The target was a Staygreen domain-containing protein from Staphylococcaceae.

Target sequence: MGLDMYIYLEDKETKEVIEYSYYRKFNALQGYFVKQYELENCGKVQLTYEMINDIYLMLNEIRHNPEKAHLLMPTFPGPFFGSYKYDQIYHAYVHQAAGDFYHAKFLDYEKYNLYFSSDW

Starting nanobody (both chains numbered sequentially): QVQLQESGGGLVQAGGSLRLSCAASGRTDNTKIVAWFRQTPGKEREFVAAIYLRNGGTLYADSVKGRLTISRGNAKNTVSLQMNVLKPDDTAVYYCAAVSINDTSASVYWGQGTQVTVSS

In silico complex, binder last:
Amino acid sequence: MGLDMYIYLEDKETKEVIEYSYYRKFNALQGYFVKQYELENCGKVQLTYEMINDIYLMLNEIRHNPEKAHLLMPTFPGPFFGSYKYDQIYHAYVHQAAGDFYHAKFLDYEKYNLYFSSDW
Amino acid sequence: QVQLQESGGGLVQAGGSLRLSCAASGRTDNTKIVAWFRQTPGKEREFVAAIYLRNGGTLYADSVKGRLTISRGNAKNTVSLQMNVLKPDDTAVYYCAAVSINDTSASVYWGQGTQVTVSS
Repeated sequence: MGLDMYIYLEDKETKEVIEYSYYRKFNALQGYFVKQYELENCGKVQLTYEMINDIYLMLNEIRHNPEKAHLLMPTFPGPFFGSYKYDQIYHAYVHQAAGDFYHAKFLDYEKYNLYFSSDW
Repeated sequence: QVQLQESGGGLVQAGGSLRLSCAASGRTDNTKIVAWFRQTPGKEREFVAAIYLRNGGTLYADSVKGRLTISRGNAKNTVSLQMNVLKPDDTAVYYCAAVSINDTSASVYWGQGTQVTVSS
């Protein structure tokens, strides 16, 4: 039970789908997608380069300035969404997601679609 | 650079209302999120509410949900915090903050704060 979050690639030609990243109960990132991009339960949001770059820059700022976490990527309450503290686990996910979104900036968007989805 | 100016603070009796305003000037086209925080002496700044300017999504701290409302203000580049059914525990300096994201960085800008005092 709880929040599962996925980033996946779709090859535009073959329609093959590959999991790119997975997060469990990183509710801050979930909240950003719900509030900024209107993500619905079991829905998906197609990621553009601008969205990926914006998210990377916010995560990277938190990584270097952890005291800004609750301003840049606030925790987001929901059923079984995990901890709402800006603790060691929160910052571990920030570090992981910053890397994932950084590398996503260099994907071949002529060949692939990239999506964020979650369920709970 | 973004400059923020809060207004609307003051003294009010418990159960009363105040409307705070945050006016932004400078390079406001990159601002993605505007938030309100509050601080009592000896404590860290506490999140109150945020508005995501792209689609108008809002987020509230549990302690203020149902009593405080963040919205776009009537004037251009203005965000408001309507504060109803005020309690002595709401006494604090209220700060407006803005998250701006350009091509290379995410930045946080703060206003100077406005005092809200709720008498019993």

All structures and effects described here are unverified computational predictions, not measurements.

The first mutant combined T58G, D103E and S105I in the nanobody. T58 and D103 had made backbone hydrogen bonds to target K35 and N53 respectively, while S105 grazed target L57. The mutations were predicted to make the binder less sticky, so the starting design remained the incumbent. No reliable pose emerged to show which was responsible.

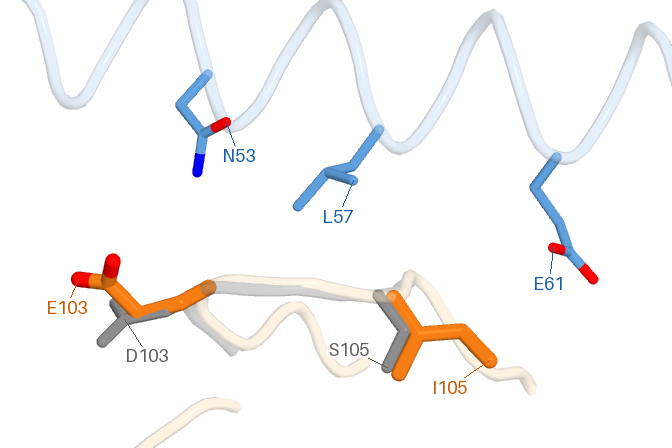
D103E and S105I near target N53, L57 and E61, with old side chains gray, new ones orange and target residues blue. Throughout, dashed lines are the polar contacts of just the one model drawn; only those that persist from model to model count as bonds in the text.

V108F enlarged a CDR3 valine that packed against target L71 and L72. This variant was expected to bind far more weakly than the incumbent. It could not be placed confidently, leaving the cause unclear.

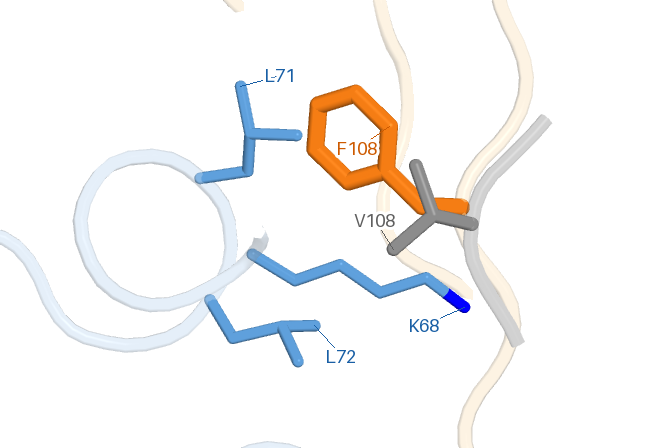
V108F beside target K68, L71 and L72.

Next came N55G, S105V and A106V. N55 had hydrogen-bonded to target E38 and the backbone of K35 and Q36, S105 had brushed target L57, and A106 had rested on target L57 and M58. The predicted effect was strongly favorable, and this became the incumbent. G55 and G57 now made backbone-to-backbone bonds with target Q36 and K35 respectively, and binder K32 and R54 gained backbone bonds to Q36. V106 extended its packing to target E61 and L72, while V105 had no lasting contact. Closer CDR2 seating and fuller CDR3 packing may both have helped.

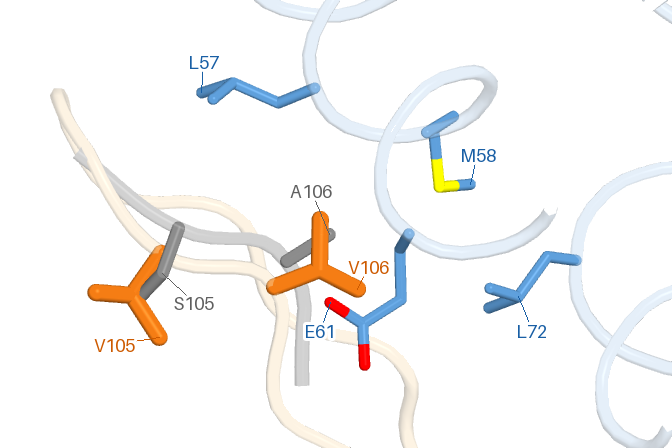
A106V and S105V near target L57, M58, E61 and L72.

G56P put proline at a CDR2 position that only skimmed target K35. The result was likely a far poorer binder. Proline packed against target E38, but binder K32 and R54 lost their backbone bonds to target Q36. Its rigid ring probably distorted the turn.

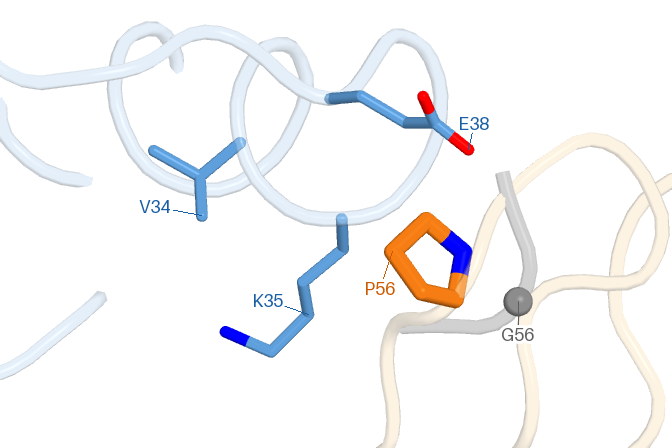
G56P near target V34, K35 and E38.

K32S, G56D and T58K came together. K32 had salt bridges to target E50 and D54 and a backbone bond to Q36, G56 grazed target K35, and T58 had a backbone bond to that lysine. The computed effect on binding was a reduction. S32 hydrogen-bonded to target Q36, K58 kept the backbone bond, and D56 made little contact. The lost salt bridges were a plausible cause, though not an isolated one.

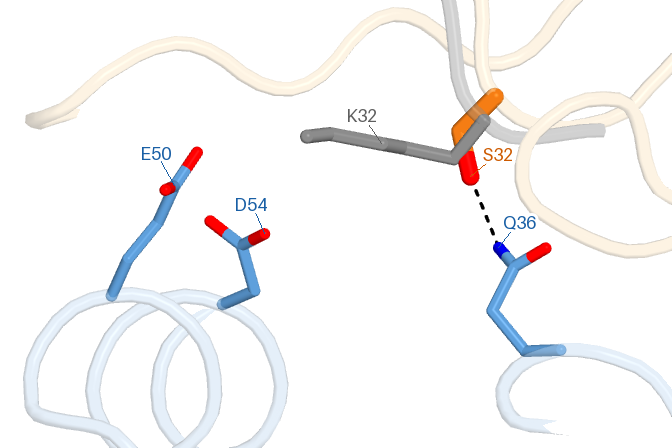
K32S with target Q36, E50 and D54.

G55R replaced the glycine whose backbone paired with target Q36. In the model, it left the binder much less sticky. Arginine formed a salt bridge with target E38, but the backbone bonds from binder positions 32, 54, 55 and 57 disappeared. The long side chain probably kept the loop from settling closely.

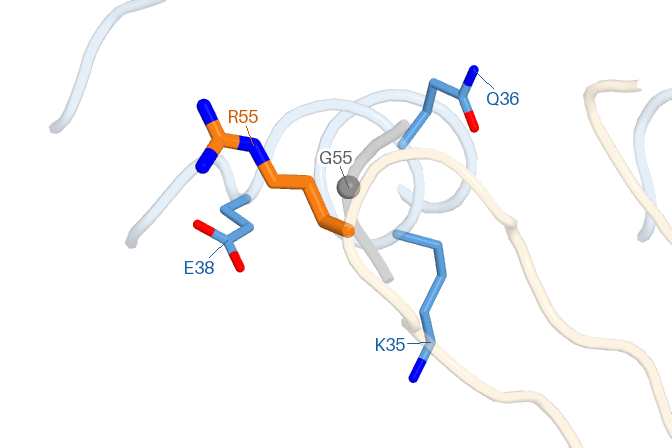
G55R beside target K35, Q36 and E38.

Another mutant paired G55R with L53I and T58V. L53 had lightly touched target Q36, while G55 and T58 had backbone bonds to target Q36 and K35 respectively. Much weaker binding was expected. I53 and V58 behaved like their predecessors, while R55 lay against target Q36 and E38, and binder K32 and R54 again lost their bonds to Q36. The arginine alone could have accounted for this.

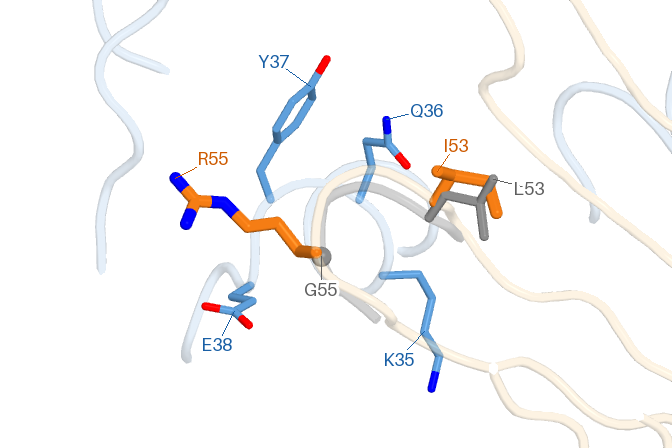
G55R and L53I near target K35, Q36, Y37 and E38.

G55D, G56L and I101T altered two loops. G55 had bonded to target Q36, G56 had skimmed target K35, and I101 had packed against target D54 and M58. The predicted effect was strongly unfavorable. With no dependable pose, a crowded CDR2 turn and lost hydrophobic packing in CDR3 were both only guesses.

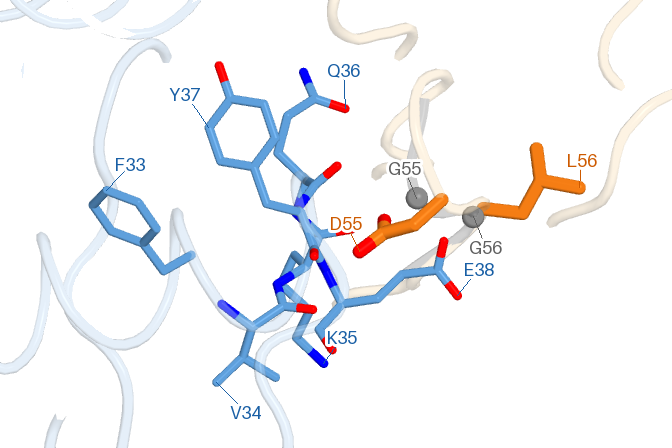
G55D and G56L laid onto the earlier design's pose, near target residues F33 through E38.

G55S added a small side chain to the glycine bonded to target Q36. This binder was likely on par with the incumbent, which stayed. Serine hydrogen-bonded to the backbone of target K35 and packed against E38, though the same backbone bonds vanished as with G55R. Those losses alone therefore did not explain arginine's result, and a small, neutral residue apparently fitted better.

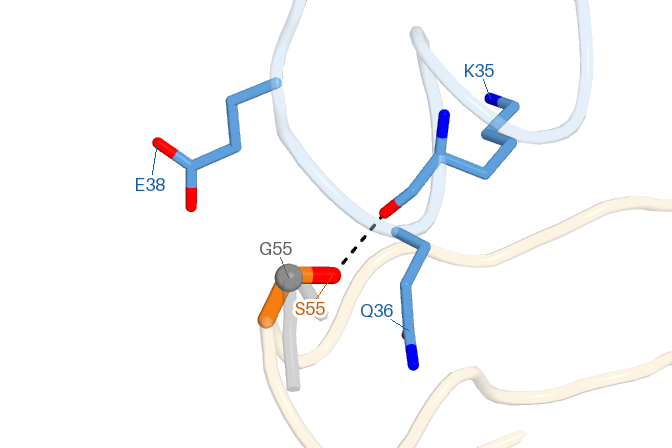
G55S beside target K35, Q36 and E38.

R54D reversed the charge of a binder residue that packed against target Q36 and Y37 and had a backbone bond to Q36. Modelled binding declined. Aspartate kept its Q36 contacts but lost Y37, and binder K32 lost its bond to Q36. A negative charge may have been unwelcome near target acids such as E38 and E50.

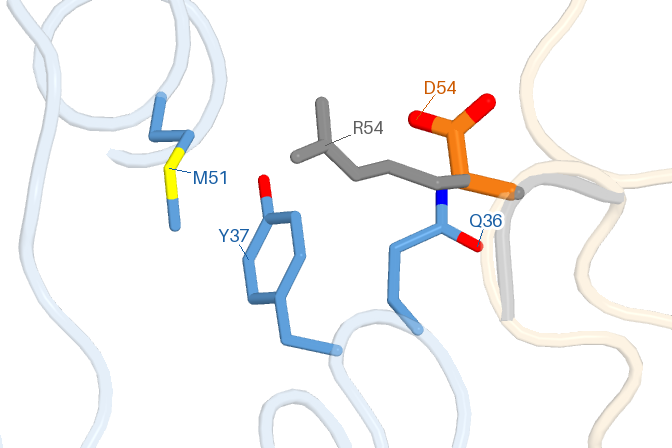
R54D near target Q36, Y37 and M51.

D103G removed a CDR3 side chain that now only brushed target N53 and L57. The binder was predicted to be no more or less sticky, and the mutation was not kept. Glycine made the same faint contacts, suggesting that the aspartate contributed little.

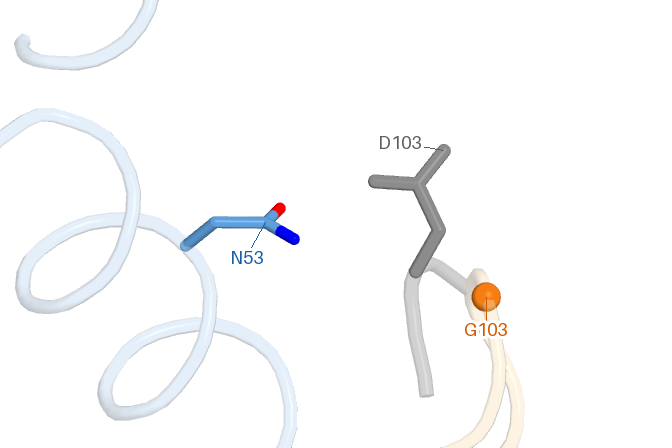
D103G near target N53.

G57Y put an aromatic ring on the glycine paired with the backbone of target K35. Binding was expected to be far weaker. Tyrosine packed against K35, but the backbone bond went, as did binder K32's links to target Q36 and E50. The ring probably displaced the loop.

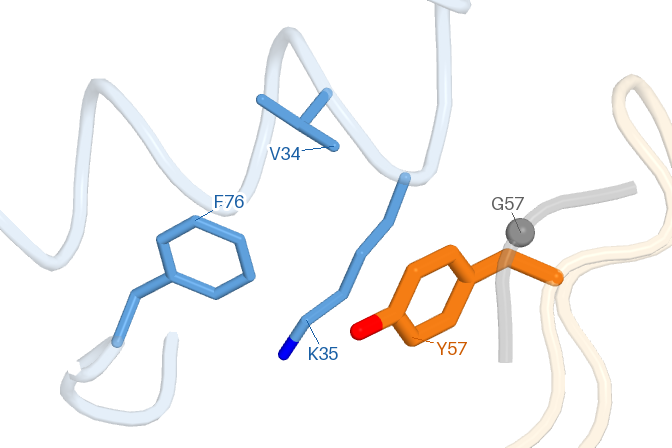
G57Y with target V34, K35 and F76.

R54N returned to the arginine contacting target Q36 and Y37. Its predicted effect was null, so arginine stayed. Asparagine gave up Y37, kept the Q36 contacts and added a hydrogen bond to that residue's backbone. Since this similarly sized amide was tolerated, aspartate's problem was more likely charge than length.

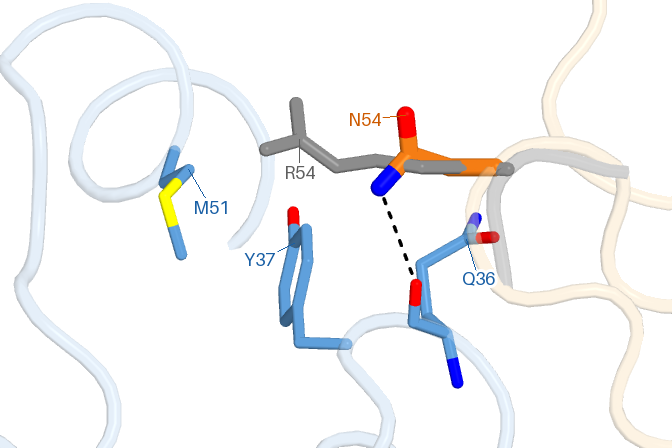
R54N near target Q36, Y37 and M51.

V99A trimmed a CDR3 residue packed against target M58, L71 and L72. It likely matched the incumbent and was not adopted. Alanine retained only L71, but binder I33 and A97 picked up target L72 and L71 respectively, perhaps compensating.

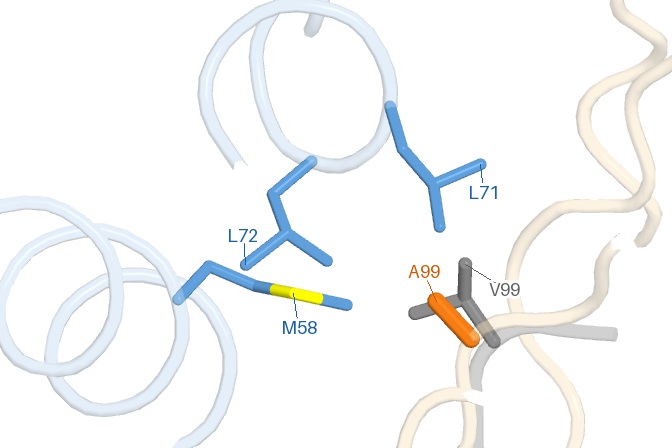
V99A with target M58, L71 and L72.

T31I, L53S and T104V changed peripheral positions. T31 had no lasting contact, L53 grazed target Q36, and T104 grazed target L57. The computed effect was neutral, and none was carried forward. S53 made a backbone bond to target Q36, while the two new hydrophobic side chains found little to bury against.

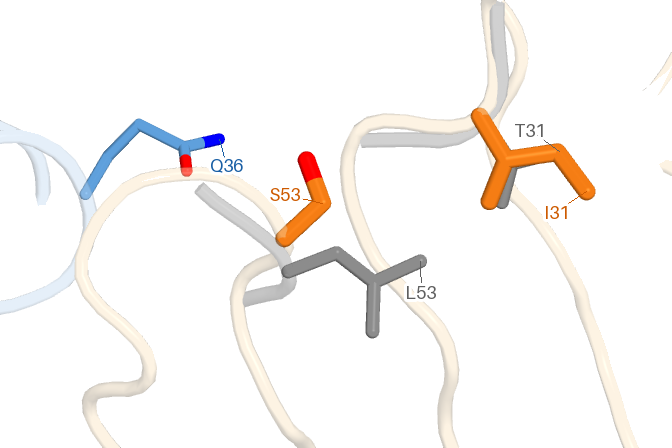
L53S and T31I, with target Q36.

V108F was tried again, now alongside N55G, S105V and A106V, where the valine packed only against target L71. The model rated the binder stickier, and it became the incumbent. Phenylalanine packed against target E61, K68 and L72. Binder I33 gained target L72, and binder Y52 reached target P74 and the L71 backbone, although T58 lost its bond to target K35. Given this mutation's earlier result, the ring probably fitted only after the intervening mutations had adjusted the interface.

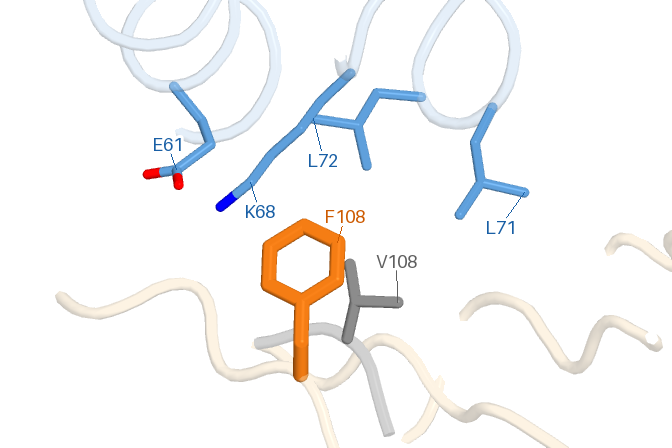
V108F among target E61, K68, L71 and L72.

A50L enlarged a binder residue that just touched target L71. The variant was expected to bind much more weakly. Leucine only grazed target H70 and L71, while binder K32 lost contacts with target Q36 and M58, and binder I33 lost target L72. The bulk may have shifted neighboring residues while adding little packing itself.

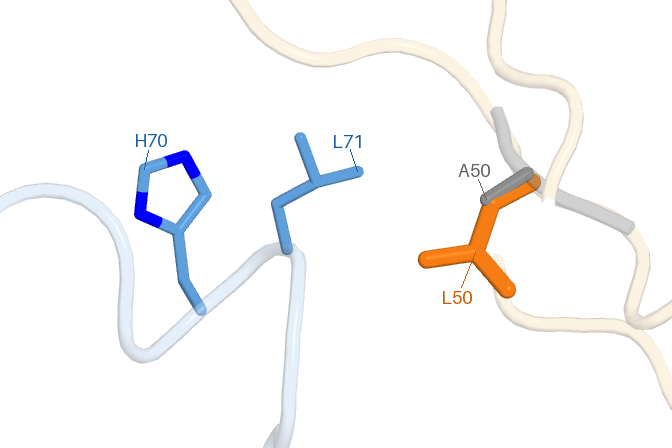
A50L near target H70 and L71.

L53W changed a CDR2 leucine that by then had a backbone bond to target Q36. The predicted effect was favorable, making this the incumbent. Tryptophan kept the bond, and binder F47, Y52 and L59 gained packing against target L71, Y32 and K35 respectively. The ring added no target contact, so any benefit was presumably indirect.

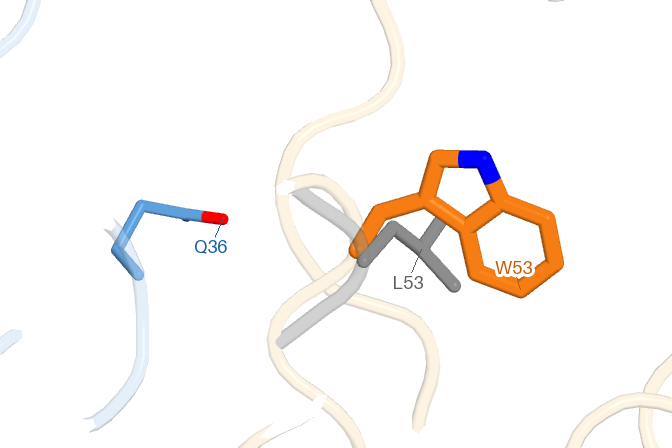
L53W beside target Q36.

F108Y added a hydroxyl to the ring lying against target E61, K68 and L72. It was likely on par with the incumbent, so phenylalanine stayed. Tyrosine hydrogen-bonded to E61 and still packed against E61 and K68, but lost L72. The polar gain may have offset the hydrophobic loss.

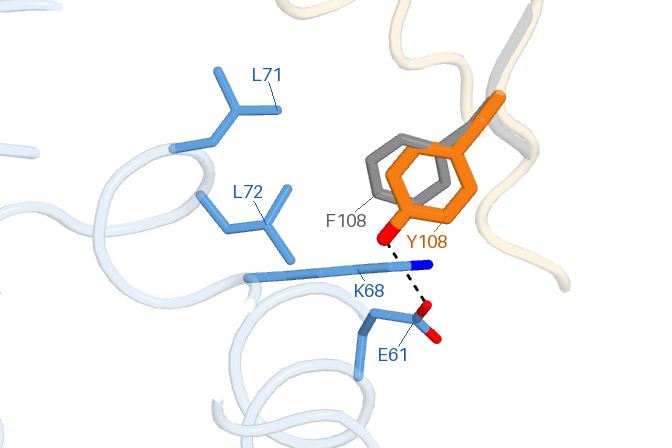
F108Y among target E61, K68, L71 and L72.

The best design overall carried L53W, N55G, S105V, A106V and V108F, and was predicted to bind far better than the start.

Final sequence: QVQLQESGGGLVQAGGSLRLSCAASGRTDNTKIVAWFRQTPGKEREFVAAIYWRGGGTLYADSVKGRLTISRGNAKNTVSLQMNVLKPDDTAVYYCAAVSINDTVVSFYWGQGTQVTVSS

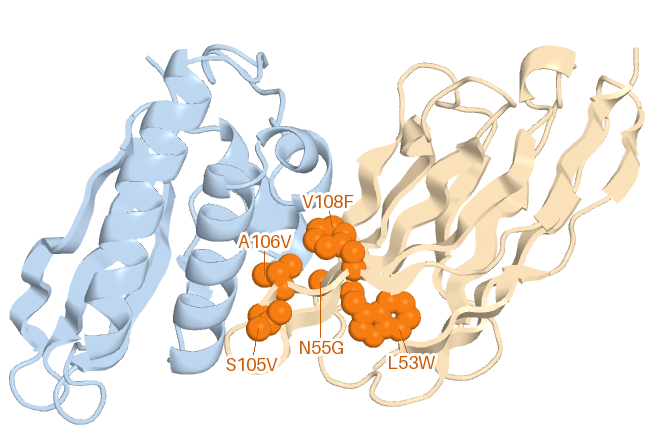
The final complex, with the target pale blue, the binder pale orange and side chains differing from the start as orange spheres.

Overall, the predictions favored a CDR2 whose backbone lay close against target K35 and Q36. That meant glycine or serine at binder position 55, glycines retained at 56 and 57, and arginine or asparagine at 54. Tryptophan was favored at 53, with Y52 and L59 packing alongside. Binder K32 supplied a positive charge for target E50 and D54, though it was never changed alone.

Against the target surface around L57, M58, L71 and L72, the predictions favored hydrophobic residues: binder I33, F37, F47, I101, V106 and valine or alanine at 99. An aromatic at 108 suited the neighboring target E61 and K68, but only in the already modified binder. The changes to avoid were arginine at 55, proline at 56, tyrosine at 57, aspartate at 54 and leucine at 50.